Target, an acylphosphatase from Thermodesulfobium: MTLYAKVIGKVQGVYFRAFTQKIARELDLRGTVRNLSDGSVEVVAVGEEEKINKLIKELKKGSPGSKVIDIEIKKDKHDLDFEDFKIVY

Starting design, a 90-residue minibinder: MLSLAEAEDLLARYGFTEISEDDVDVVIIEKKYGLDAGQVYRKGNYYALIAAFEDPDSSDPNDLLFYLLIFYVDGDEIELVKAYKLPRPQ

Modelled complex:
């Protein structure tokens, strides 16, 4: 299963990408996280649906300095091919 | 070891000024070294980034490691000059 998430709020400059990478790796998820030019954070995560749902819950909590206002979520049954979970630029 | 607040105060005393984390050179540095920088500062050709890394010895996503990283940038050349480990911010 592939998650496409757009995290909206005070989520840039607050170490949200490192927080997301750590959670995703602990959940054995692969994919990417990056800052978008509109101030949001994009998360693409591939793995088991149960683990993806846990990631969504942690993203809603956010990093200590963040304020998550909304998350736009799209799920796809097809698995994209990623080897690791990386911060992209 | 300096606290985060002491590190920021010292940077200000040395003439560093805070800049945007989406600065073009900052993004280039982040990409080259795989960083997540929160506060970023500049003095001339020097860039000071406070960056977070995962802690390989902890499973807690809130147990990030924080470093003050000093880079020298000259045209296309980027050099990591110094790294200081910081305590976790509050």
């Amino acid at each position: 299963m592939t998650l496409y998430a757009k995290v909206i709020g005070k989520v840039q400059g607050v170490y949200f990408r490192a927080f997301t990478q750590k959670i995703a790796r602990e959940l054995d998820l692969r994919g990417t996280v990056r800052n978008l030019s509109d101030g949001s954070v994009e998360v693409v995560a591939v793995g088991e649906e149960e683990k993806i749902n846990k990631l969504i819950k942690e993203l809603k909590k956010g990093s200590p300095g963040s304020k998550v206002i909304d998350i736009e979520i799209k799920k796809d049954k097809h698995d994209l091919d990623f080897e690791d979970f990386k911060i992209v630029y | 070891m300096l606290s985060l607040a002491e590190a920021e105060d010292l940077l200000a005393r040395y003439g560093f000024t805070e800049i945007s984390e989406d600065d073009v050179d900052v993004v280039i540095i982040e990409k080259k070294y795989g960083l997540d920088a929160g506060q970023v500062y500049r003095k001339g050709n020097y860039y000071a980034l406070i960056a977070a890394f995962e802690d390989p010895d902890s499973s807690d996503p809130n147990d990030l490691l924080f470093y003050l990283l000093i880079f020298y940038v000259d045209g296309d050349e980027i050099e990591l000059v110094k790294a200081y480990k910081l305590p976790r911010p509050q």

The site covers the target's Q12–Y15 loop, the helix that follows it, and Y89 at the C-terminus. Binder D36 sits against target Y15, R17 and A18, while binder E30 pairs with R17 and lies beside Y89. Further along the target helix, binder E54 forms a salt bridge with R25. All structures and outcomes here come from computer prediction, with nothing measured at the bench.

The first mutant, D22Q with F66Y, improves predicted binding. Binder D22, in a loop, has no stable contact, whereas the longer, neutral glutamine hydrogen-bonds to target Q12. On the binder's third strand, Y66 rests against target Y15 as the phenylalanine did. Binder E21 loses its bond to the target G13 backbone. The added reach at 22 may explain the gain, though the swaps arrive together. Both carry forward.

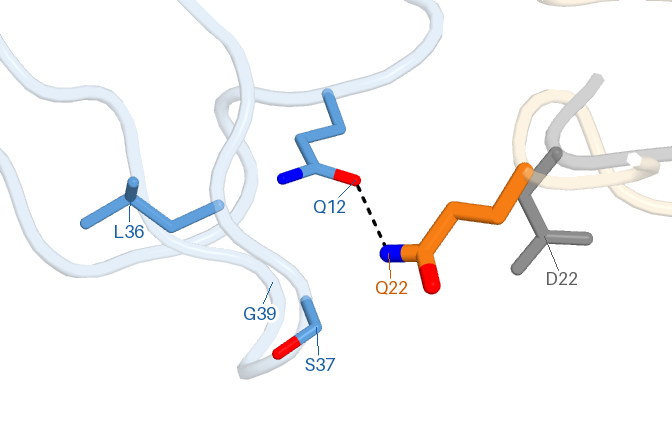
Binder D22Q near target Q12 and S37, with the old side chain gray, the new one orange and target residues blue. In every panel, a dashed line is a polar contact in that particular model; a bond that most other predictions lack is treated as absent in the text.

K31I with Q39F ranks far worse than the running best. On the binder's second helix, isoleucine keeps the lysine's contact with target Y89. Binder Q39, on the first strand, hydrogen-bonds to target Y15 and the G13 backbone, but phenylalanine has no polar side-chain atoms and only grazes Y15. Losing those bonds may contribute.

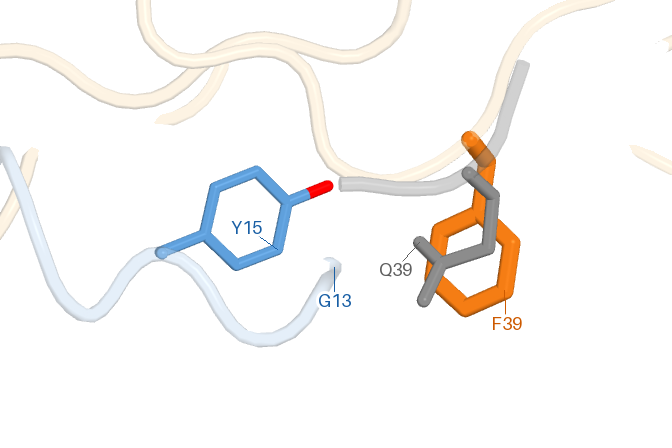
Binder Q39F beside target G13 and Y15.

Predicted binding falls sharply with L35N and A51P. Binder loop residue 35 keeps its backbone bond to target Y89, and proline, like alanine, hardly meets target Y15. Elsewhere, binder E21 gains polar contacts, while binder Q39 loses its bond to Y15 and binder L64 leaves target A18. Proline lacks a backbone NH and may distort the second strand.

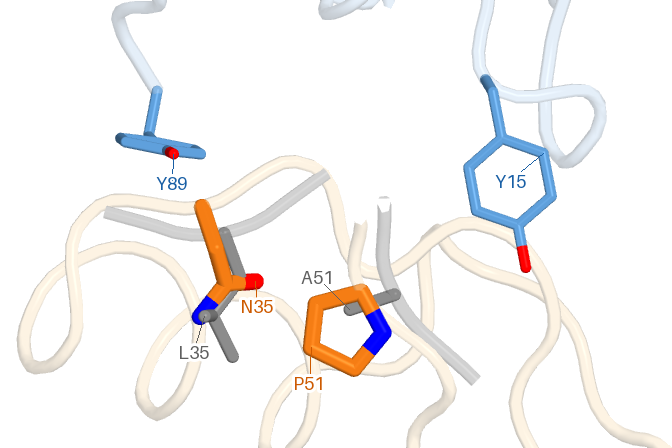
Binder L35N and A51P with target Y15 and Y89.

The combination E21T, Q22Y and L64S ranks much worse. Binder Y22 still hydrogen-bonds to target Q12 and adds contact with S37. However, the shorter T21 gives up the glutamate's packing against target Q12 and G13, and S64, on the third strand, gives up the leucine's against A18. Shrinking these side chains plausibly costs more than the tyrosine adds.

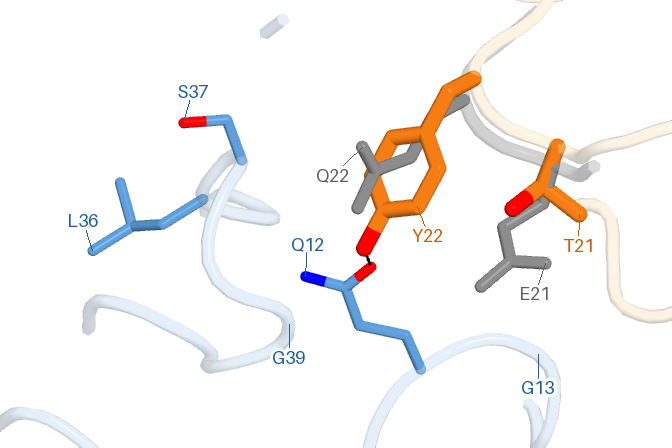
Binder Q22Y and E21T near target Q12, G13 and S37.

G34I with L35M greatly reduces predicted binding. In this binder loop, I34 gains a backbone bond to target Y89, which glycine only brushed, and M35 keeps its own while reaching target A18. Binder Q39 loses its bond to target Y15, but the contacts do not readily explain so large a drop. The loop may need glycine's flexibility or leucine's shape.

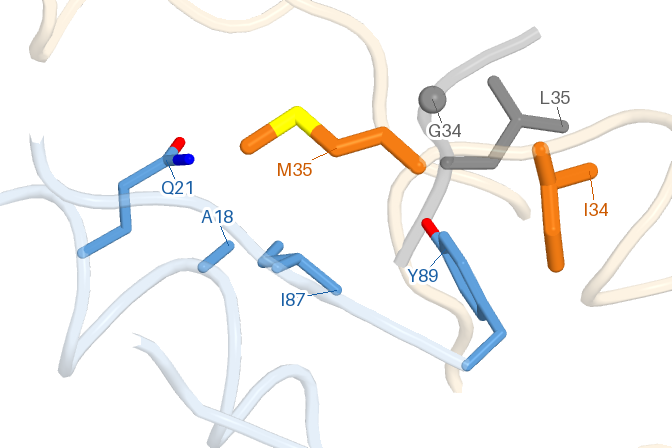
Binder L35M and G34I near target A18 and Y89.

Next come Q22D and E30Q, which rank worse. Restoring aspartate at binder 22 removes the hydrogen bond to target Q12. On the second helix, Q30 keeps the glutamate's contacts with target Y89, but the salt bridge to R17 becomes a hydrogen bond from a neutral amide. Either loss could matter, and a new salt bridge from binder E21 to R17 does not appear to compensate.

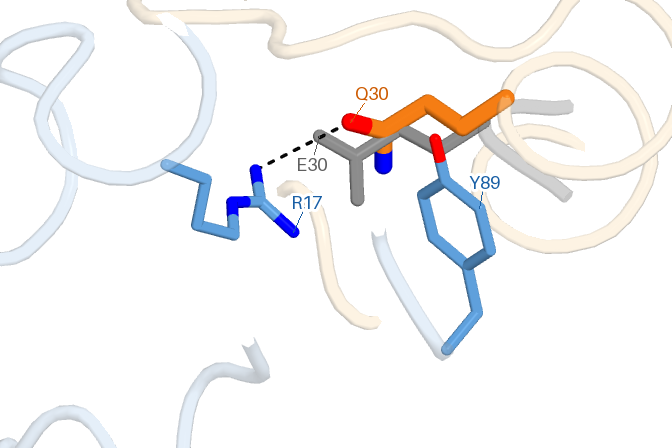
Binder E30Q with target R17 and Y89.

With E30T and L35K, the design ranks far worse, and no reliable complex is predicted. In the running best, both binder positions make backbone bonds to target Y89, and E30 pairs with R17. Threonine removes that negative charge while lysine adds a positive one nearby, which probably suits an arginine-bearing patch poorly.

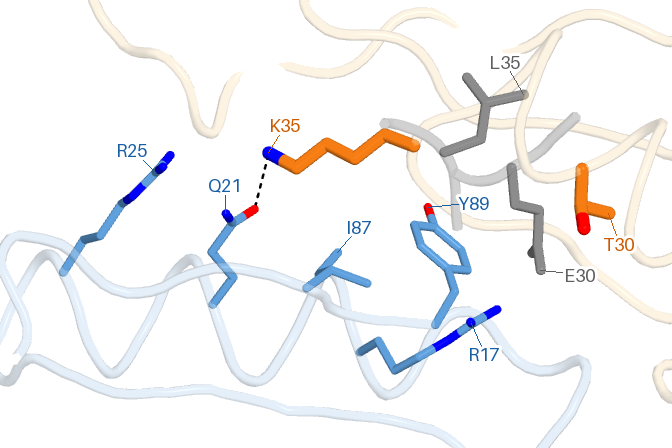
Binder L35K and E30T near target R17, R25 and Y89.

V27D with D36N also ranks far worse, leaving the binder's placement uncertain. Binder V27, on the second helix, only skims target Y89. Binder D36, on the first strand, forms a salt bridge with target R17 and hydrogen-bonds to the backbone of R17 and A18. A carboxylate suits the exposed NH groups at the start of a helix, and asparagine offers similar size without the charge. Still, V27D could share the blame.

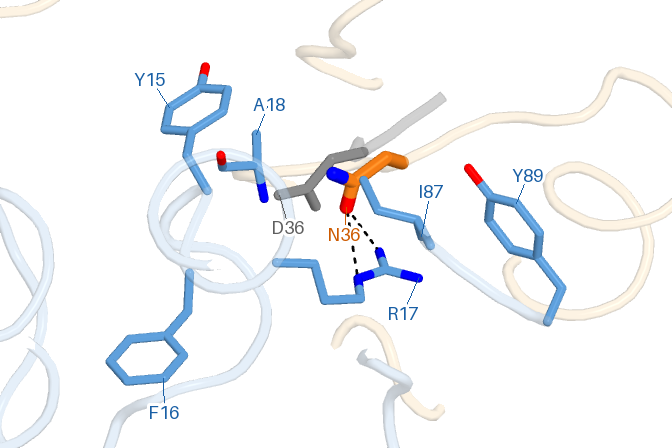
Binder D36N with target Y15, F16, R17 and A18.

Swapping in E21I and I50M improves predicted binding. Binder I21 keeps the glutamate's contact with target G13 but not Q12. On the second strand, M50 loses the isoleucine's backbone bond to target Y15. Meanwhile, binder Q22 gains a bond to the target S37 backbone and binder P89 settles against Y15, so a small repositioning may be the benefit. Binder Q39's bond to Y15 disappears here too, so it is evidently dispensable. Both swaps join the running best.

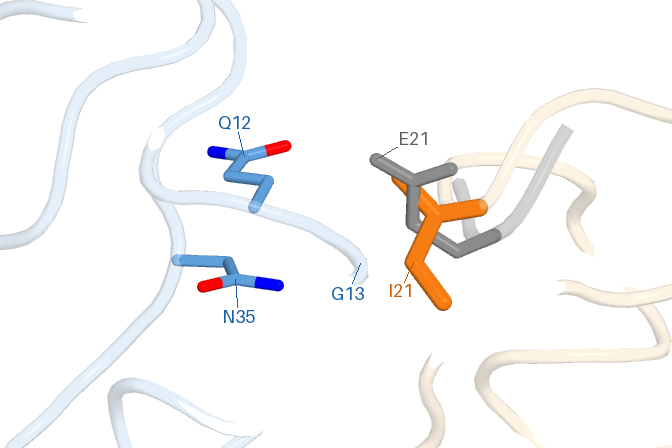
Binder E21I near target Q12, G13 and N35.

K31W with D36W ranks far worse, and the prediction finds no convincing arrangement. Binder K31 normally lies against target Y89, with D36 tucked against the start of the target helix. Tryptophan at 36 cannot reproduce the carboxylate's interactions, and either bulky ring might crowd the interface.

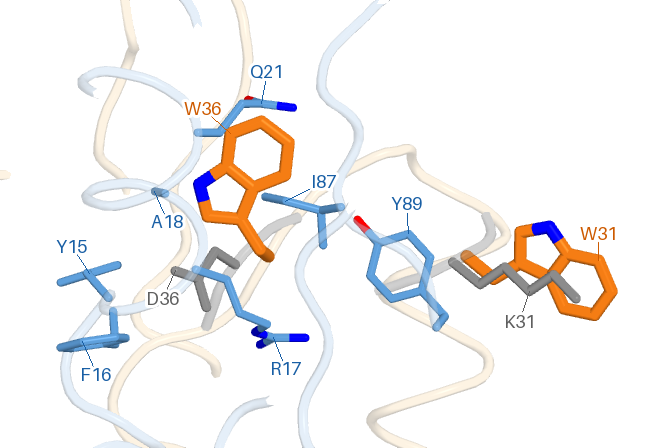
Binder D36W and K31W near target Y15, R17, A18 and Y89.

L4A, G38A and E54F together rank better. Binder position 4, on the first helix, has no lasting target contact with either residue. On the first strand, alanine's methyl group turns a glancing approach into packing against target G13 and Y15. On the second, F54 trades the glutamate's salt bridge with target R25 for packing along Q21 and K22, whose long side chains offer nonpolar surface. Binder N62 also gains hydrogen bonds with target K22, and binder I21 shifts from G13 to Q12. A closer fit is a plausible cause, and all three swaps are kept.

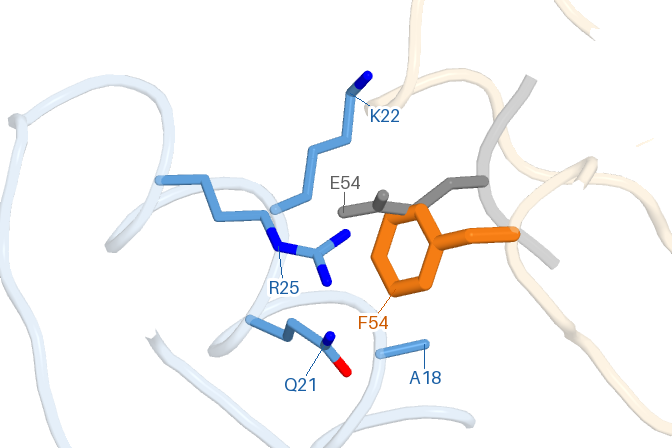
Binder E54F beside target A18, Q21, K22 and R25.

Predicted binding drops steeply with I21W, K31V and A52D, and the complex cannot be modelled with confidence. The original binder residues rest against target Q12, Y89 and Y15, respectively. Aspartate on the second strand would put a charge where a methyl group meets the Y15 ring, though the other swaps could also disturb the fit.

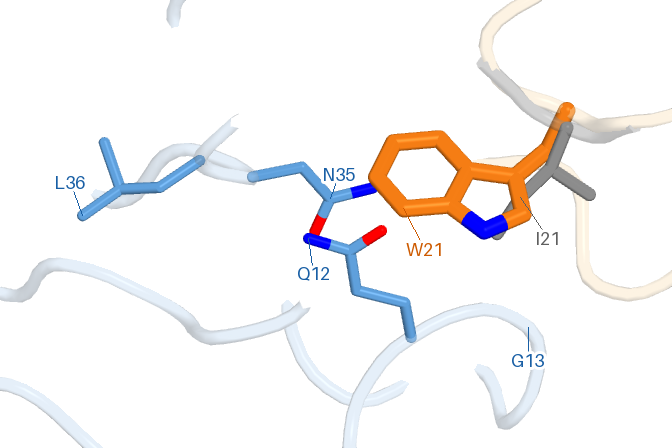
Binder I21W laid onto the earlier design's pose, near target Q12, G13 and N35.

G34E with P87L leaves predicted binding essentially unchanged. Binder E34 only brushes target Y89, as glycine did, and loop position 87 stays clear of the target with either residue. Glycine is therefore not required at 34, which points toward isoleucine's branching or L35M in the earlier drop. Neither swap is carried forward.

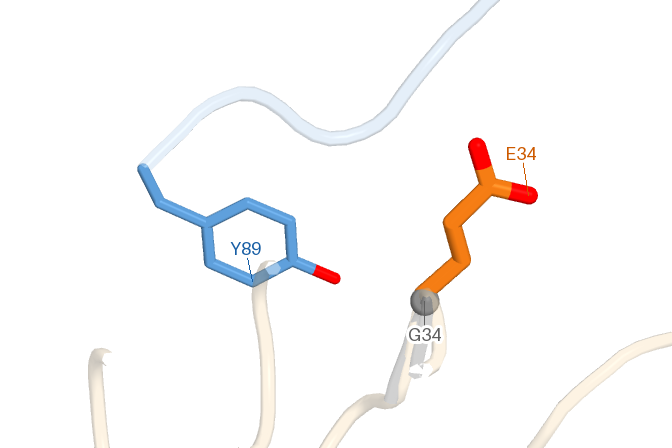
Binder G34E next to target Y89.

The D36S and A52V mutant ranks much worse and has no trustworthy predicted pose. Serine lacks the charge and reach with which binder D36 engages target R17 and A18. Valine adds branched bulk where binder A52 meets target Y15. Either could unsettle the center of the interface.

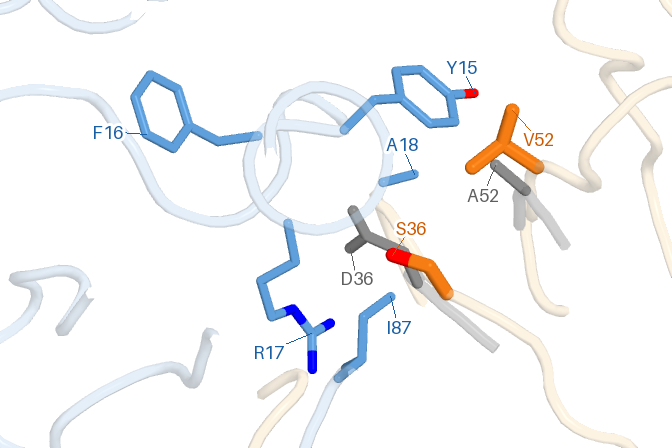
Binder D36S and A52V with target Y15, R17 and A18.

I21A, K31Q and N62E reduce predicted binding. Binder A21 loses the isoleucine's contact with target Q12, and neighboring Q22 loses its bonds to target Q12 and S37. Binder Q31 still touches target Y89. In its loop, binder N62 hydrogen-bonds with target K22 and lies against R25, whereas glutamate merely grazes K22 and E26. Its charge looks suited to lysine, but it cannot donate a side-chain hydrogen bond as asparagine can, and target E26 may repel it.

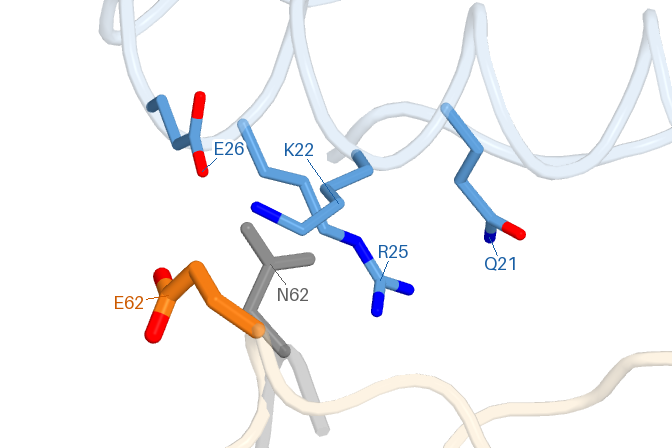
Binder N62E near target K22, R25 and E26.

L35F with A52E ranks far worse. Binder F35 keeps the backbone bond to target Y89, and E52 still contacts target Y15. Farther away, binder I21 leaves target Q12, and binder N62 loses its backbone-mediated bonds with target K22, making a different hydrogen bond to it instead. The larger side chains may be nudging the binder out of position.

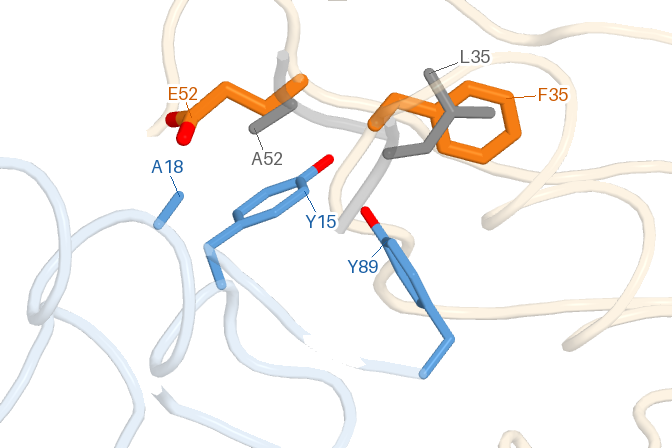
Binder A52E and L35F with target Y15, A18 and Y89.

A52T with P89L greatly reduces predicted binding, with no dependable pose to inspect. In the running best, binder A52 and the C-terminal loop's P89 both sit against target Y15. Threonine adds bulk and a hydroxyl, while leucine replaces a compact, rigid ring, so either might spoil the fit around that tyrosine.

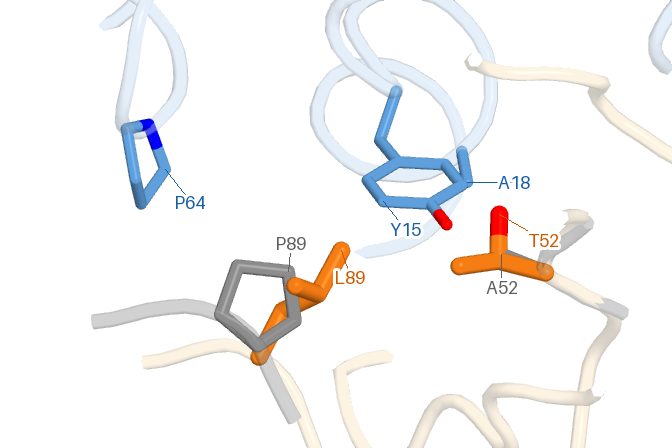
Binder A52T and P89L laid onto the earlier design's pose, near target Y15, A18 and P64.

The best design overall carries L4A, E21I, D22Q, G38A, I50M, E54F and F66Y. It ranks far better than the start and has a confidently predicted interface.

Its sequence: MLSAAEAEDLLARYGFTEISIQDVDVVIIEKKYGLDAAQVYRKGNYYALMAAFFDPDSSDPNDLLYYLLIFYVDGDEIELVKAYKLPRPQ

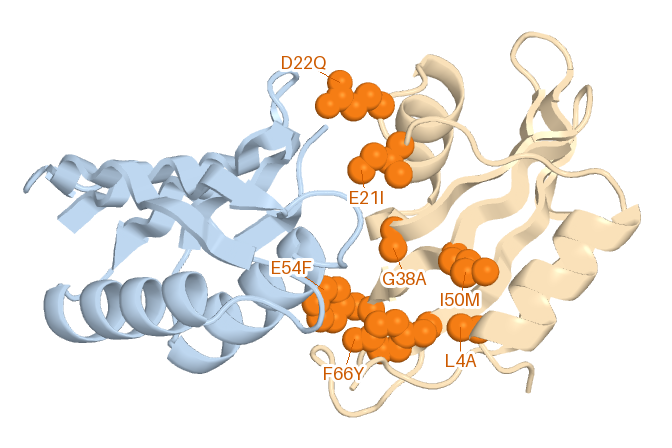
The whole final complex, with the target pale blue, the binder pale orange and side chains that differ from the start as orange spheres.

Because every mutant combines swaps, the preferences at single positions are inferences. The predictions favor acidic binder residues at 30 and 36 facing target R17, with D36 also bonding to the backbone at the start of the target helix. Around target Y15, they favor small alanines at binder 38 and 52, alongside Y66 and P89. Beside target Y89, they favor keeping binder K31 and L35, even though several replacements preserve the local contacts.

At the edges, the favored binder residues are I21 against target Q12, and Q22 hydrogen-bonding to Q12 and S37. Along the target helix, F54 and L64 supply nonpolar packing and N62 supplies an amide for target K22, with no need for the starting salt bridge to R25.

The predictions argue against removing the charge at binder 30 or 36, enlarging A52, replacing L35, shrinking the side chains at 21 or 64, or putting proline in the second strand.